# Design review: a nanobody against a dioxygenase ferredoxin

The starting design was a nanobody that sat with CDR2 and part of CDR3 against the ferredoxin component of the naphthalene 1,2-dioxygenase/salicylate 5-hydroxylase systems.

Target sequence: MTQWLDAAAFDEIEDEDVMRFDHGGHTYAIYRVEDNVYASDGLCTHEHVQLSDGLVMGHVIECPKHNGRFDVRDGRPLCAPVCEKLKTYPAKVEGGRILIEV

Starting nanobody: DVQLVESGGGLVQPGGSLRLSCAASGFTISSYDMGWFRQAPGKEREFIGAIRRLRSRTFYAVSVKGRFTISRDNSKNTLYLQMNSLRPEDTAVYYCAAMEKPSTDPSGAQYWGQGTLVTVSS

Predicted complex (target, then binder):
């Protein structure tokens, strides 16, 4: 069973930006690219640091500590050395709110 | 006429602090992502950090995180860089930049200041 969580207002987040969302003892990262939103686990798979402290460039989130890069759409790693895939969650905008399915 | 003018540079001892200012004219800094870069002699221009326009979220290069703080005063149309715990390797010419989107690459900047020199030396 899954549920949609209300994570944030859409106009709280800038184009090419990321914000933190905590729910149920789990942290998530919410991304905006143009009018689309995306969601992933909030911790980088390499160093367990907050991806919400990183930089979004296009569909790429760069981890703040080791410059690890992931595609926000599917979580695939985009850098050497080896990085584990980042778990992503369905996300959408309804009524000006960003919803994620967990 | 767009202009960015940095000031506040100077000579400071290791461990010291400086506050740089970047006064903007010809545009409104609240409409841009604003950033700081630096260039040490013989090296390429290096990203220091940036501040986003909507939420004022800041992002810093690893080499300065925890020591440098970016802020701005939109009523004065001025960007600031507070530099603490300065080290000799922080010696460089510091530039402010206006960017339409955040970038760590100097080529992403639309407008540049002329720079202000910071020397960290005993």
């Amino acid at each position: 069973m899954t549920q949609w969580l209300d994570a944030a207002a859409f106009d709280e987040i800038e184009d090419e930006d990321v914000m933190r969302f905590d729910h149920g003892g789990h942290t998530y990262a919410i991304y905006r690219v143009e009018d689309n939103v995306y969601a992933s686990d909030g911790l980088c798979t390499h160093e367990h640091v907050q991806l919400s402290d990183g930089l979004v460039m296009g569909h790429v989130i760069e981890c703040p500590k080791h410059n690890g890069r992931f595609d926000v759409r599917d979580g695939r790693p985009l850098c050497a050395p080896v990085c584990e895939k980042l778990k992503t969650y369905p996300a959408k905008v309804e009524g000006g709110r960003i919803l994620i399915e967990v | 006429d767009v202009q960015l003018v940095e000031s506040g540079g100077g000579l400071v001892q290791p461990g010291g602090s400086l506050r740089l200012s970047c006064a903007a004219s010809g545009f409104t800094i609240s409409s841009y992502d604003m950033g700081w870069f630096r260039q040490a002699p013989g090296k390429e221009r290096e990203f220091i950090g940036a501040i986003r326009r909507l939420r004022s979220r800041t992002f810093y290069a690893v080499s300065v995180k925890g020591r440098f703080t970016i802020s701005r005063d939109n009523s004065k149309n001025t960007l600031y860089l507070q530099m603490n715990s300065l080290r000799p390797e922080d010696t460089a010419v510091y530039y402010c930049a206006a960017m339409e989107k955040p970038s760590t690459d100097p080529s992403g900047a639309q407008y540049w200041g002329q720079g202000t020199l910071v020397t960290v030396s005993s």

Its arginine-rich CDR2 faced an acidic stretch including target E14 and D17, while binder F59 and P102 rested on target L55. Numbering is sequential along each chain, and residues belong to the binder unless marked as the target's. All structures and outcomes here were predicted by computer modelling of the interface, not measured.

## Position 52 and the acidic stretch

Trial 1 combined R52G, E100K and P102L. R52 had formed salt bridges with target E14 and D17, P102 had touched target L55, and E100 had no steady partner. The calculation disfavored the variant against the starting baseline. It could not be placed confidently, plausibly because glycine left the acidic stretch without a charged partner at position 52.

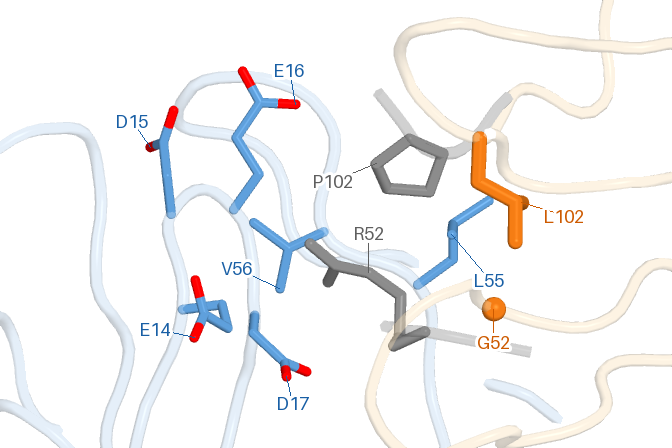
R52G and P102L are shown near target E14, D17 and L55, with old side chains gray, new ones orange and target residues blue. Here and below, any dashes link polar atoms that lie close in one sampled model; the text counts only contacts that most of the models share.

Trial 2 paired R52K with L54K. Besides its salt bridges, R52 had hydrogen-bonded to the backbone of target D15 and E16, while L54 had lain against target E12 and E14. The pair ranked lower. No reliable pose emerged, suggesting that extra positive charge was not sufficient even on this acidic surface.

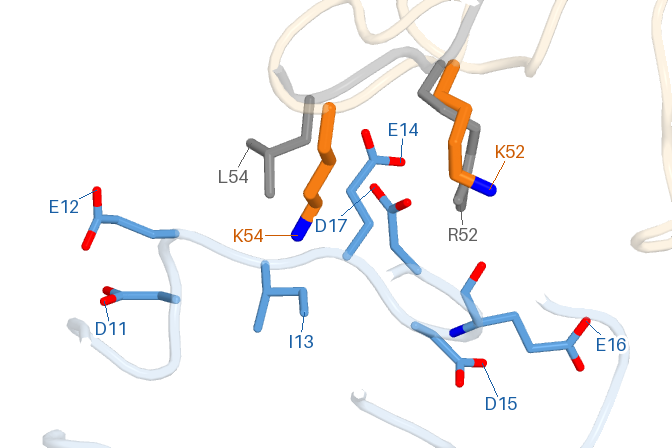
R52K and L54K are overlaid on the baseline pose beside target E12, E14 and D17.

In trial 3, R52H and R57A replaced two partners of target D17. R57 had also bonded to the backbone of target S52 and G54. This variant was disfavored too. Its placement was uncertain, perhaps because both arginine charges went at once.

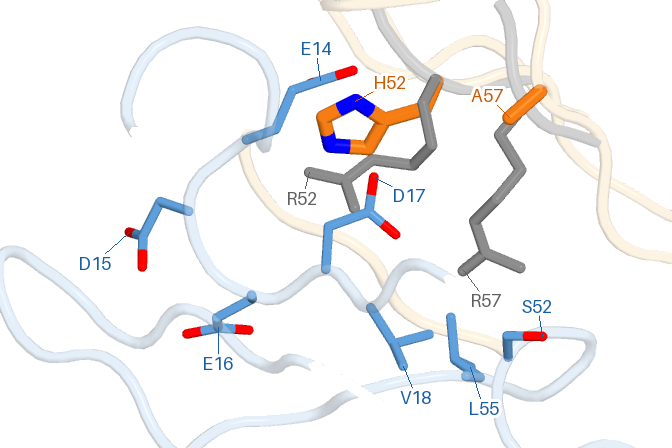
R52H and R57A are overlaid on the baseline pose near target E14, D17 and S52.

Trial 4 brought R52A and P102L, at the contacts with the target's acidic stretch and L55. It ranked below the start, which remained the baseline. Again there was no dependable pose. Losing R52 was the common thread so far, though it had never been tested alone.

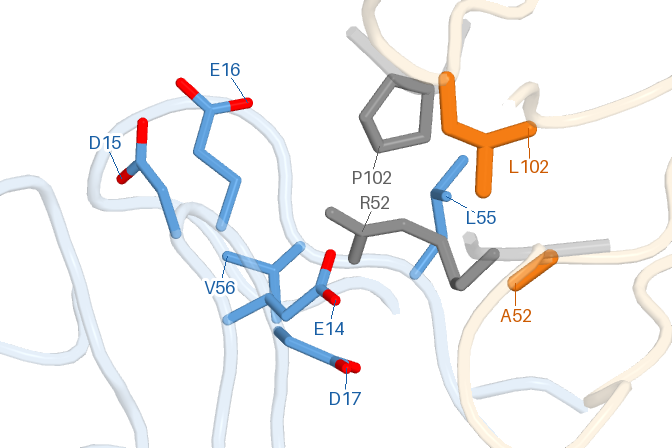
R52A and P102L appear with target E14, D17 and L55.

## CDR3 and CDR2 around target L55 and E14

Trial 5 introduced P102I and S103N, where proline had rested on target L55 and serine had made no steady contact. The calculation favored the pair, and it became the baseline. I102 kept the contact with target L55, N103 grazed target M57, and T104 now packed against that methionine. V62 reached target H66, although R53 lost its salt bridge to target E14. Replacing the rigid proline may have let CDR3 settle along the hydrophobic strand.

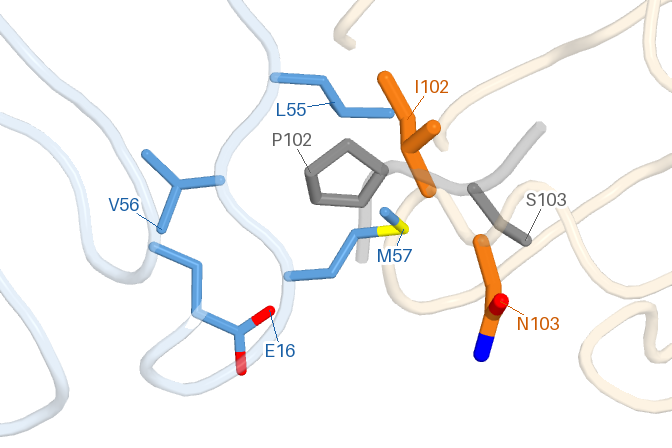
P102I and S103N are shown beside target L55, V56 and M57.

Trial 6 added L54N and G108E. L54 had packed against target E14, and G108 had no regular partner. The design ranked higher, and both mutations were carried forward. N54 hydrogen-bonded to target E14, E108 made no steady contact, and K101 lost a salt bridge to target E16. An amide probably suited the carboxylate better than leucine did, though an indirect effect of E108 remained possible.

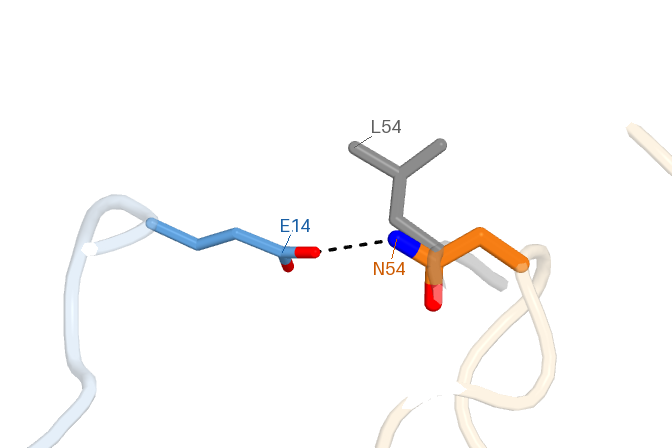
L54N is shown next to target E14.

Trial 7 combined R52K, at the salt bridges to target E14 and D17, with I102P, reverting the residue on target L55. It ranked far lower. The pose shifted, leaving P102 on target L55 but K52 only brushing target E16 and D17. Lysine's more limited hydrogen bonding and a stiffer CDR3 may both have contributed.

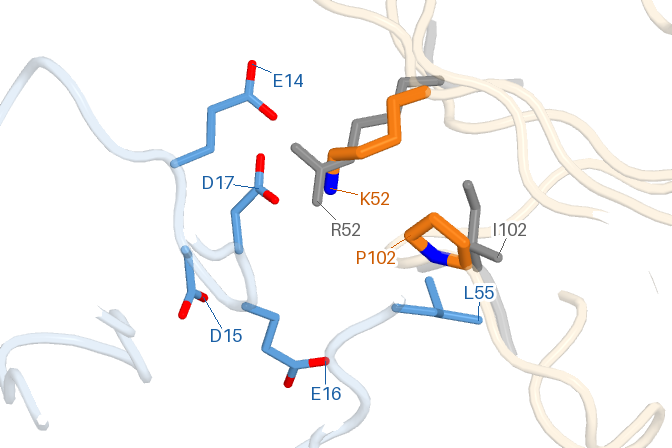
R52K and I102P appear with target E16, D17 and L55.

Trial 8 made S56K, F59M and I102W. S56 had hydrogen-bonded to target E14, F59 had covered target G54 and L55, and I102 had shared that leucine. The calculation strongly disfavored the set. With no trustworthy pose, disrupted packing around target L55 was only a plausible explanation.

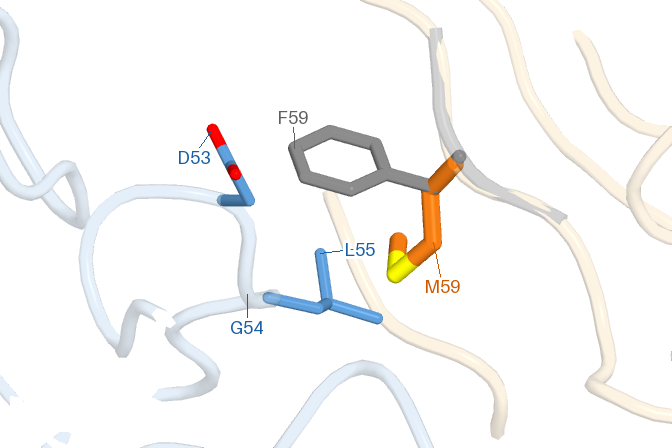
F59M is overlaid on the baseline pose by target D53, G54 and L55.

## The contacts at target D17 and M57

Trial 9 combined T28P, R52K and R57N. T28 had no steady contact, whereas both arginines had paired with target D17 and bonded to the target backbone. The combination ranked higher and became the baseline. In a shifted pose, K52 and R55 formed salt bridges with target D17, while P28 and N57 had no lasting partners. Framework residues Y60 and K65 gained hydrogen bonds to target N67 and P64, respectively. R52K had appeared in two disfavored variants, so its effect apparently depended on the surrounding residues and the pose.

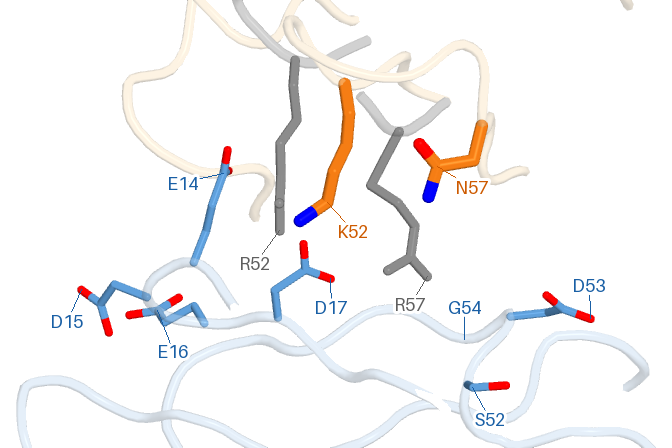
R52K and R57N are shown near target E14, D17, S52 and G54.

Trial 10 tested N54L and T104R. N54 had bonded to target E14, and T104 had lain on target M57 while hydrogen-bonding to target R69. The variant fell far below the baseline. L54 merely packed on target E14, and K52 lost its salt bridge. R104 paired with target E62 but sat close to target R69, where repulsion may have outweighed the gain.

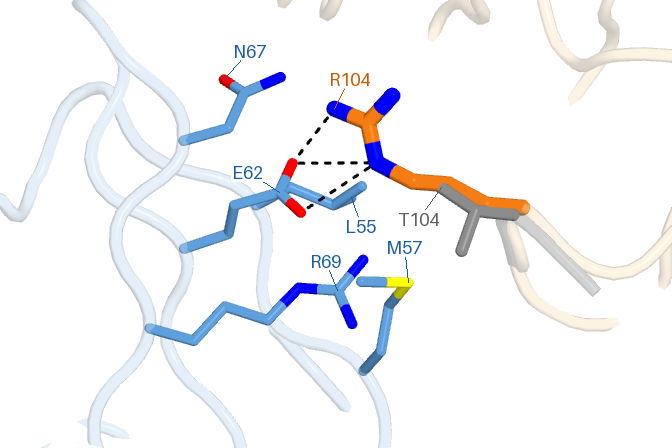
T104R is shown among target M57, E62 and R69.

In trial 11, N54T, R55H and F59Q altered the hydrogen bond to target E14, a salt bridge to target D17 and the packing on target G54 and L55. They were heavily disfavored. The model found no convincing placement, possibly because charge pairing and hydrophobic cover were reduced together.

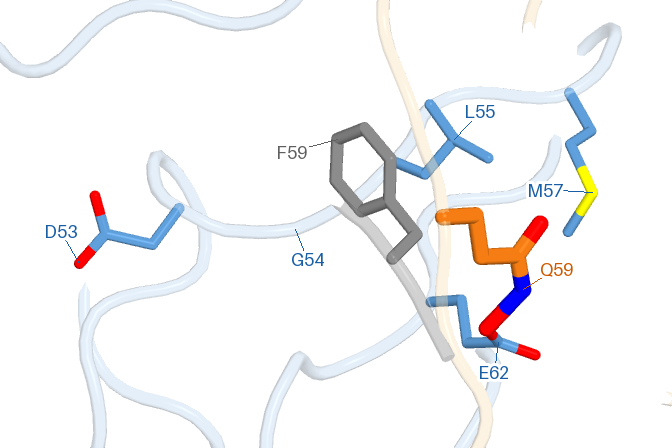
F59Q appears beside target D53, G54 and L55.

Trial 12 paired I102L, on target L55, with T104R, at the contact with target M57 and R69. The ranking dropped sharply. L102 still touched target L55, but R104 again bridged to target E62 beside the positive target R69, and K52 again lost its salt bridge. The repeated pattern cast suspicion on T104R without isolating it.

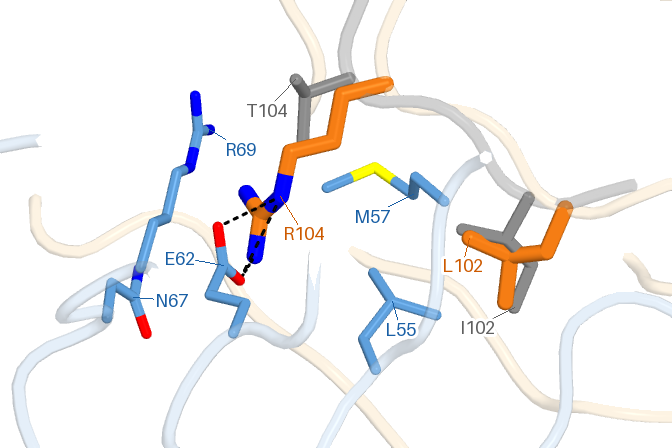
T104R and I102L are shown with target L55, M57, E62 and R69.

## Position 59 over target G54 and L55

Trial 13 made R55E and F59W, changing a partner of target D17 and the ring over target G54 and L55. The pair ranked far lower. No pose was dependable. Glutamate would be expected to repel target D17, and tryptophan may have been too bulky.

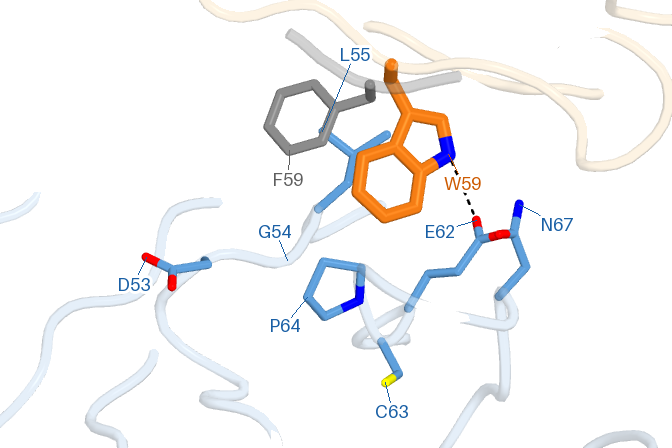
F59W is shown near target G54, L55, P64 and N67.

Trial 14 introduced K52L, F59Y and I102D. K52 had paired with target D17, and the other two had both packed on target L55. The calculation strongly disfavored this design and could not settle its position. Removing a salt bridge and putting a carboxylate against leucine were both likely costs.

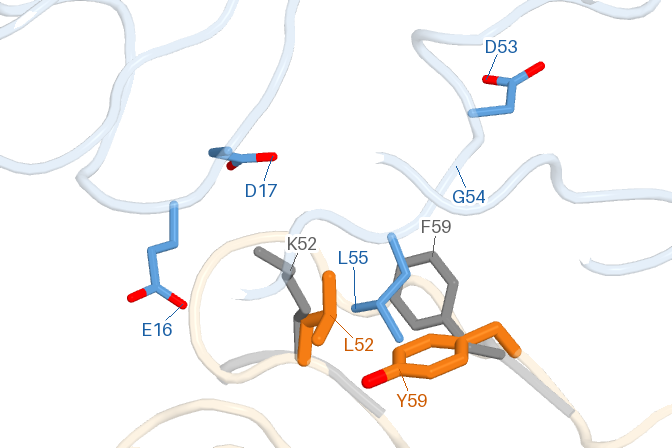
F59Y and K52L are overlaid on the baseline pose near target D17, G54 and L55.

Trial 15 combined R55T, at a salt bridge to target D17, with F59Y and I102V on target L55. It ranked lower. The pose moved, with T55 hydrogen-bonding to target E14 and Y59 to target D17, while packing on target L55 persisted. These bonds apparently did not repay the loss of the K52 and R55 salt bridges and of framework bonds from Y60 and K65.

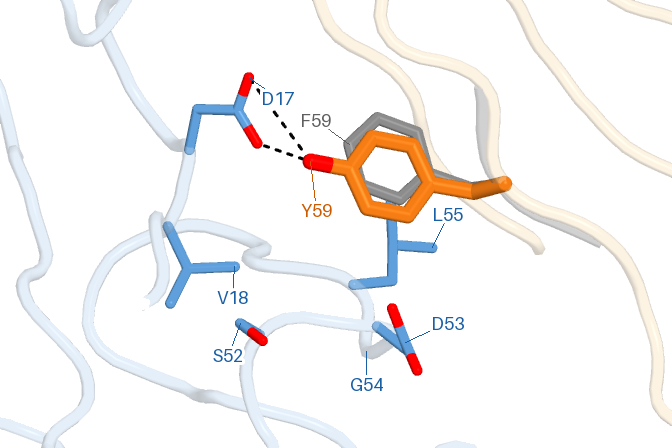
F59Y is shown near target D17, D53, G54 and L55, with the baseline binder laid onto the new pose.

## CDR2 and CDR3 across both patches

Trial 16 restored two starting residues through K52R and N54L, at the contacts with target D17 and E14. The reversion was disfavored. R52 kept the salt bridge and added a bond to the backbone of target E16, but L54 only packed on target E14, and Y60 and K65 lost bonds to target N67. Those polar losses may explain the decline.

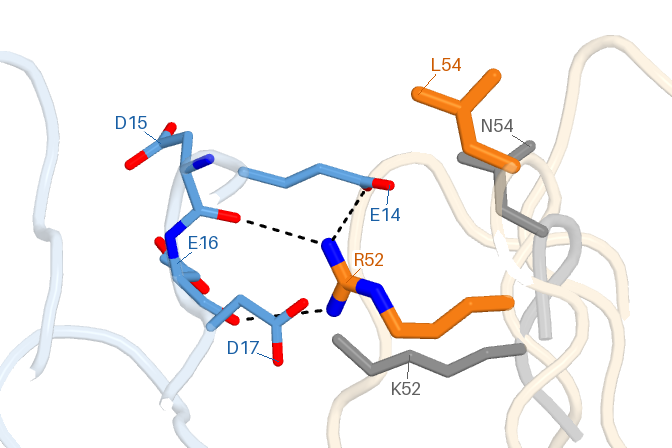
K52R and N54L appear beside target E14, E16 and D17.

Trial 17 tested E100K and T104L. E100 had no steady partner, while T104 had touched target M57 and R69. The design ranked below the baseline. K100 found no partner either, and L104 stayed on target M57 without bonding to target R69, suggesting that threonine's hydroxyl was useful.

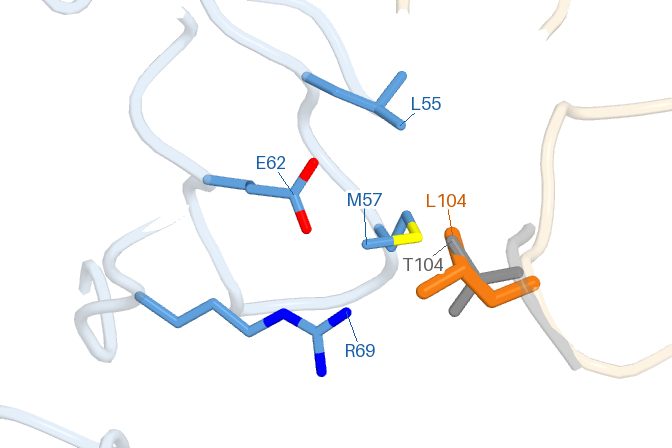
T104L is shown with target M57, E62 and R69.

Trial 18 made F59H, I102V and N103S, changing both residues on target L55 and one that skimmed target M57. It ranked far lower. Its pose was unresolved, but a more polar ring and a shorter aliphatic side chain may have covered the leucine poorly.

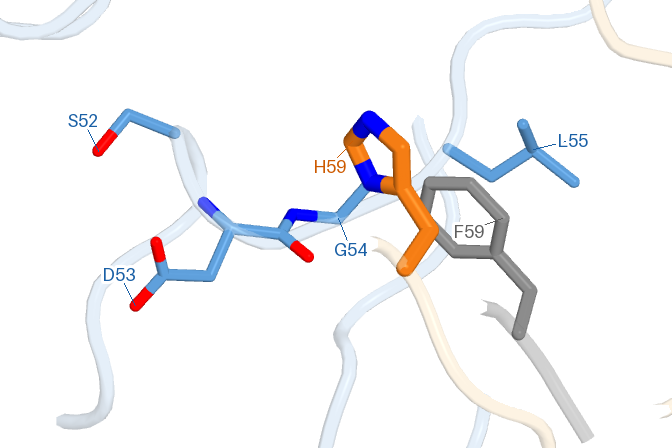
F59H is shown beside target D53, G54 and L55.

## The whole interface

The best design came from trial 9 and carried T28P, R52K, L54N, R57N, P102I, S103N and G108E. It ranked far above the start, with moderate confidence in its predicted interface.

Final nanobody: DVQLVESGGGLVQPGGSLRLSCAASGFPISSYDMGWFRQAPGKEREFIGAIKRNRSNTFYAVSVKGRFTISRDNSKNTLYLQMNSLRPEDTAVYYCAAMEKINTDPSEAQYWGQGTLVTVSS

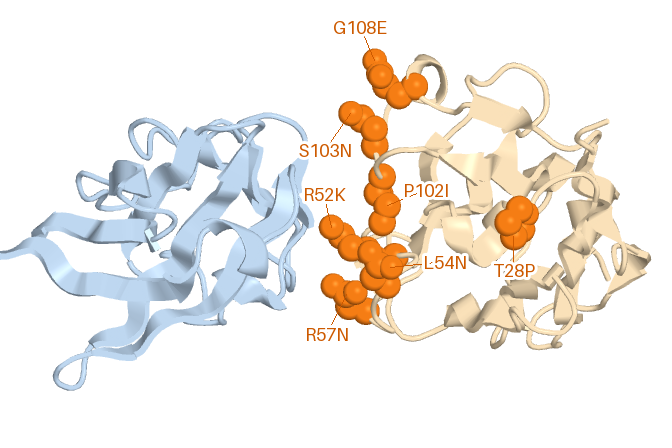
The final complex is shown with the target pale blue, the binder pale orange and side chains that differ from the start as orange spheres.

On the target's acidic stretch, the predictions favored well-placed charges and hydrogen-bond donors: K52 and R55 at target D17, K101 at target D15, and N54 at target E14. Over target L55 they favored the hydrophobic pair F59 and I102. At position 104, the small, polar threonine could both pack on target M57 and bond to target R69. Framework residues Y60, V62 and K65 extended the interface around target P64 and N67.

The predictions disfavored variants that put arginine beside target R69, acids at 55 or 102, or uncharged residues at 52 or 55, as well as every variant that replaced F59. Because mutations always came in groups, these preferences remain inferences. Overall, the calculation favored keeping the salt bridges to target D17, the cover over target L55 and the framework hydrogen bonds together in one pose.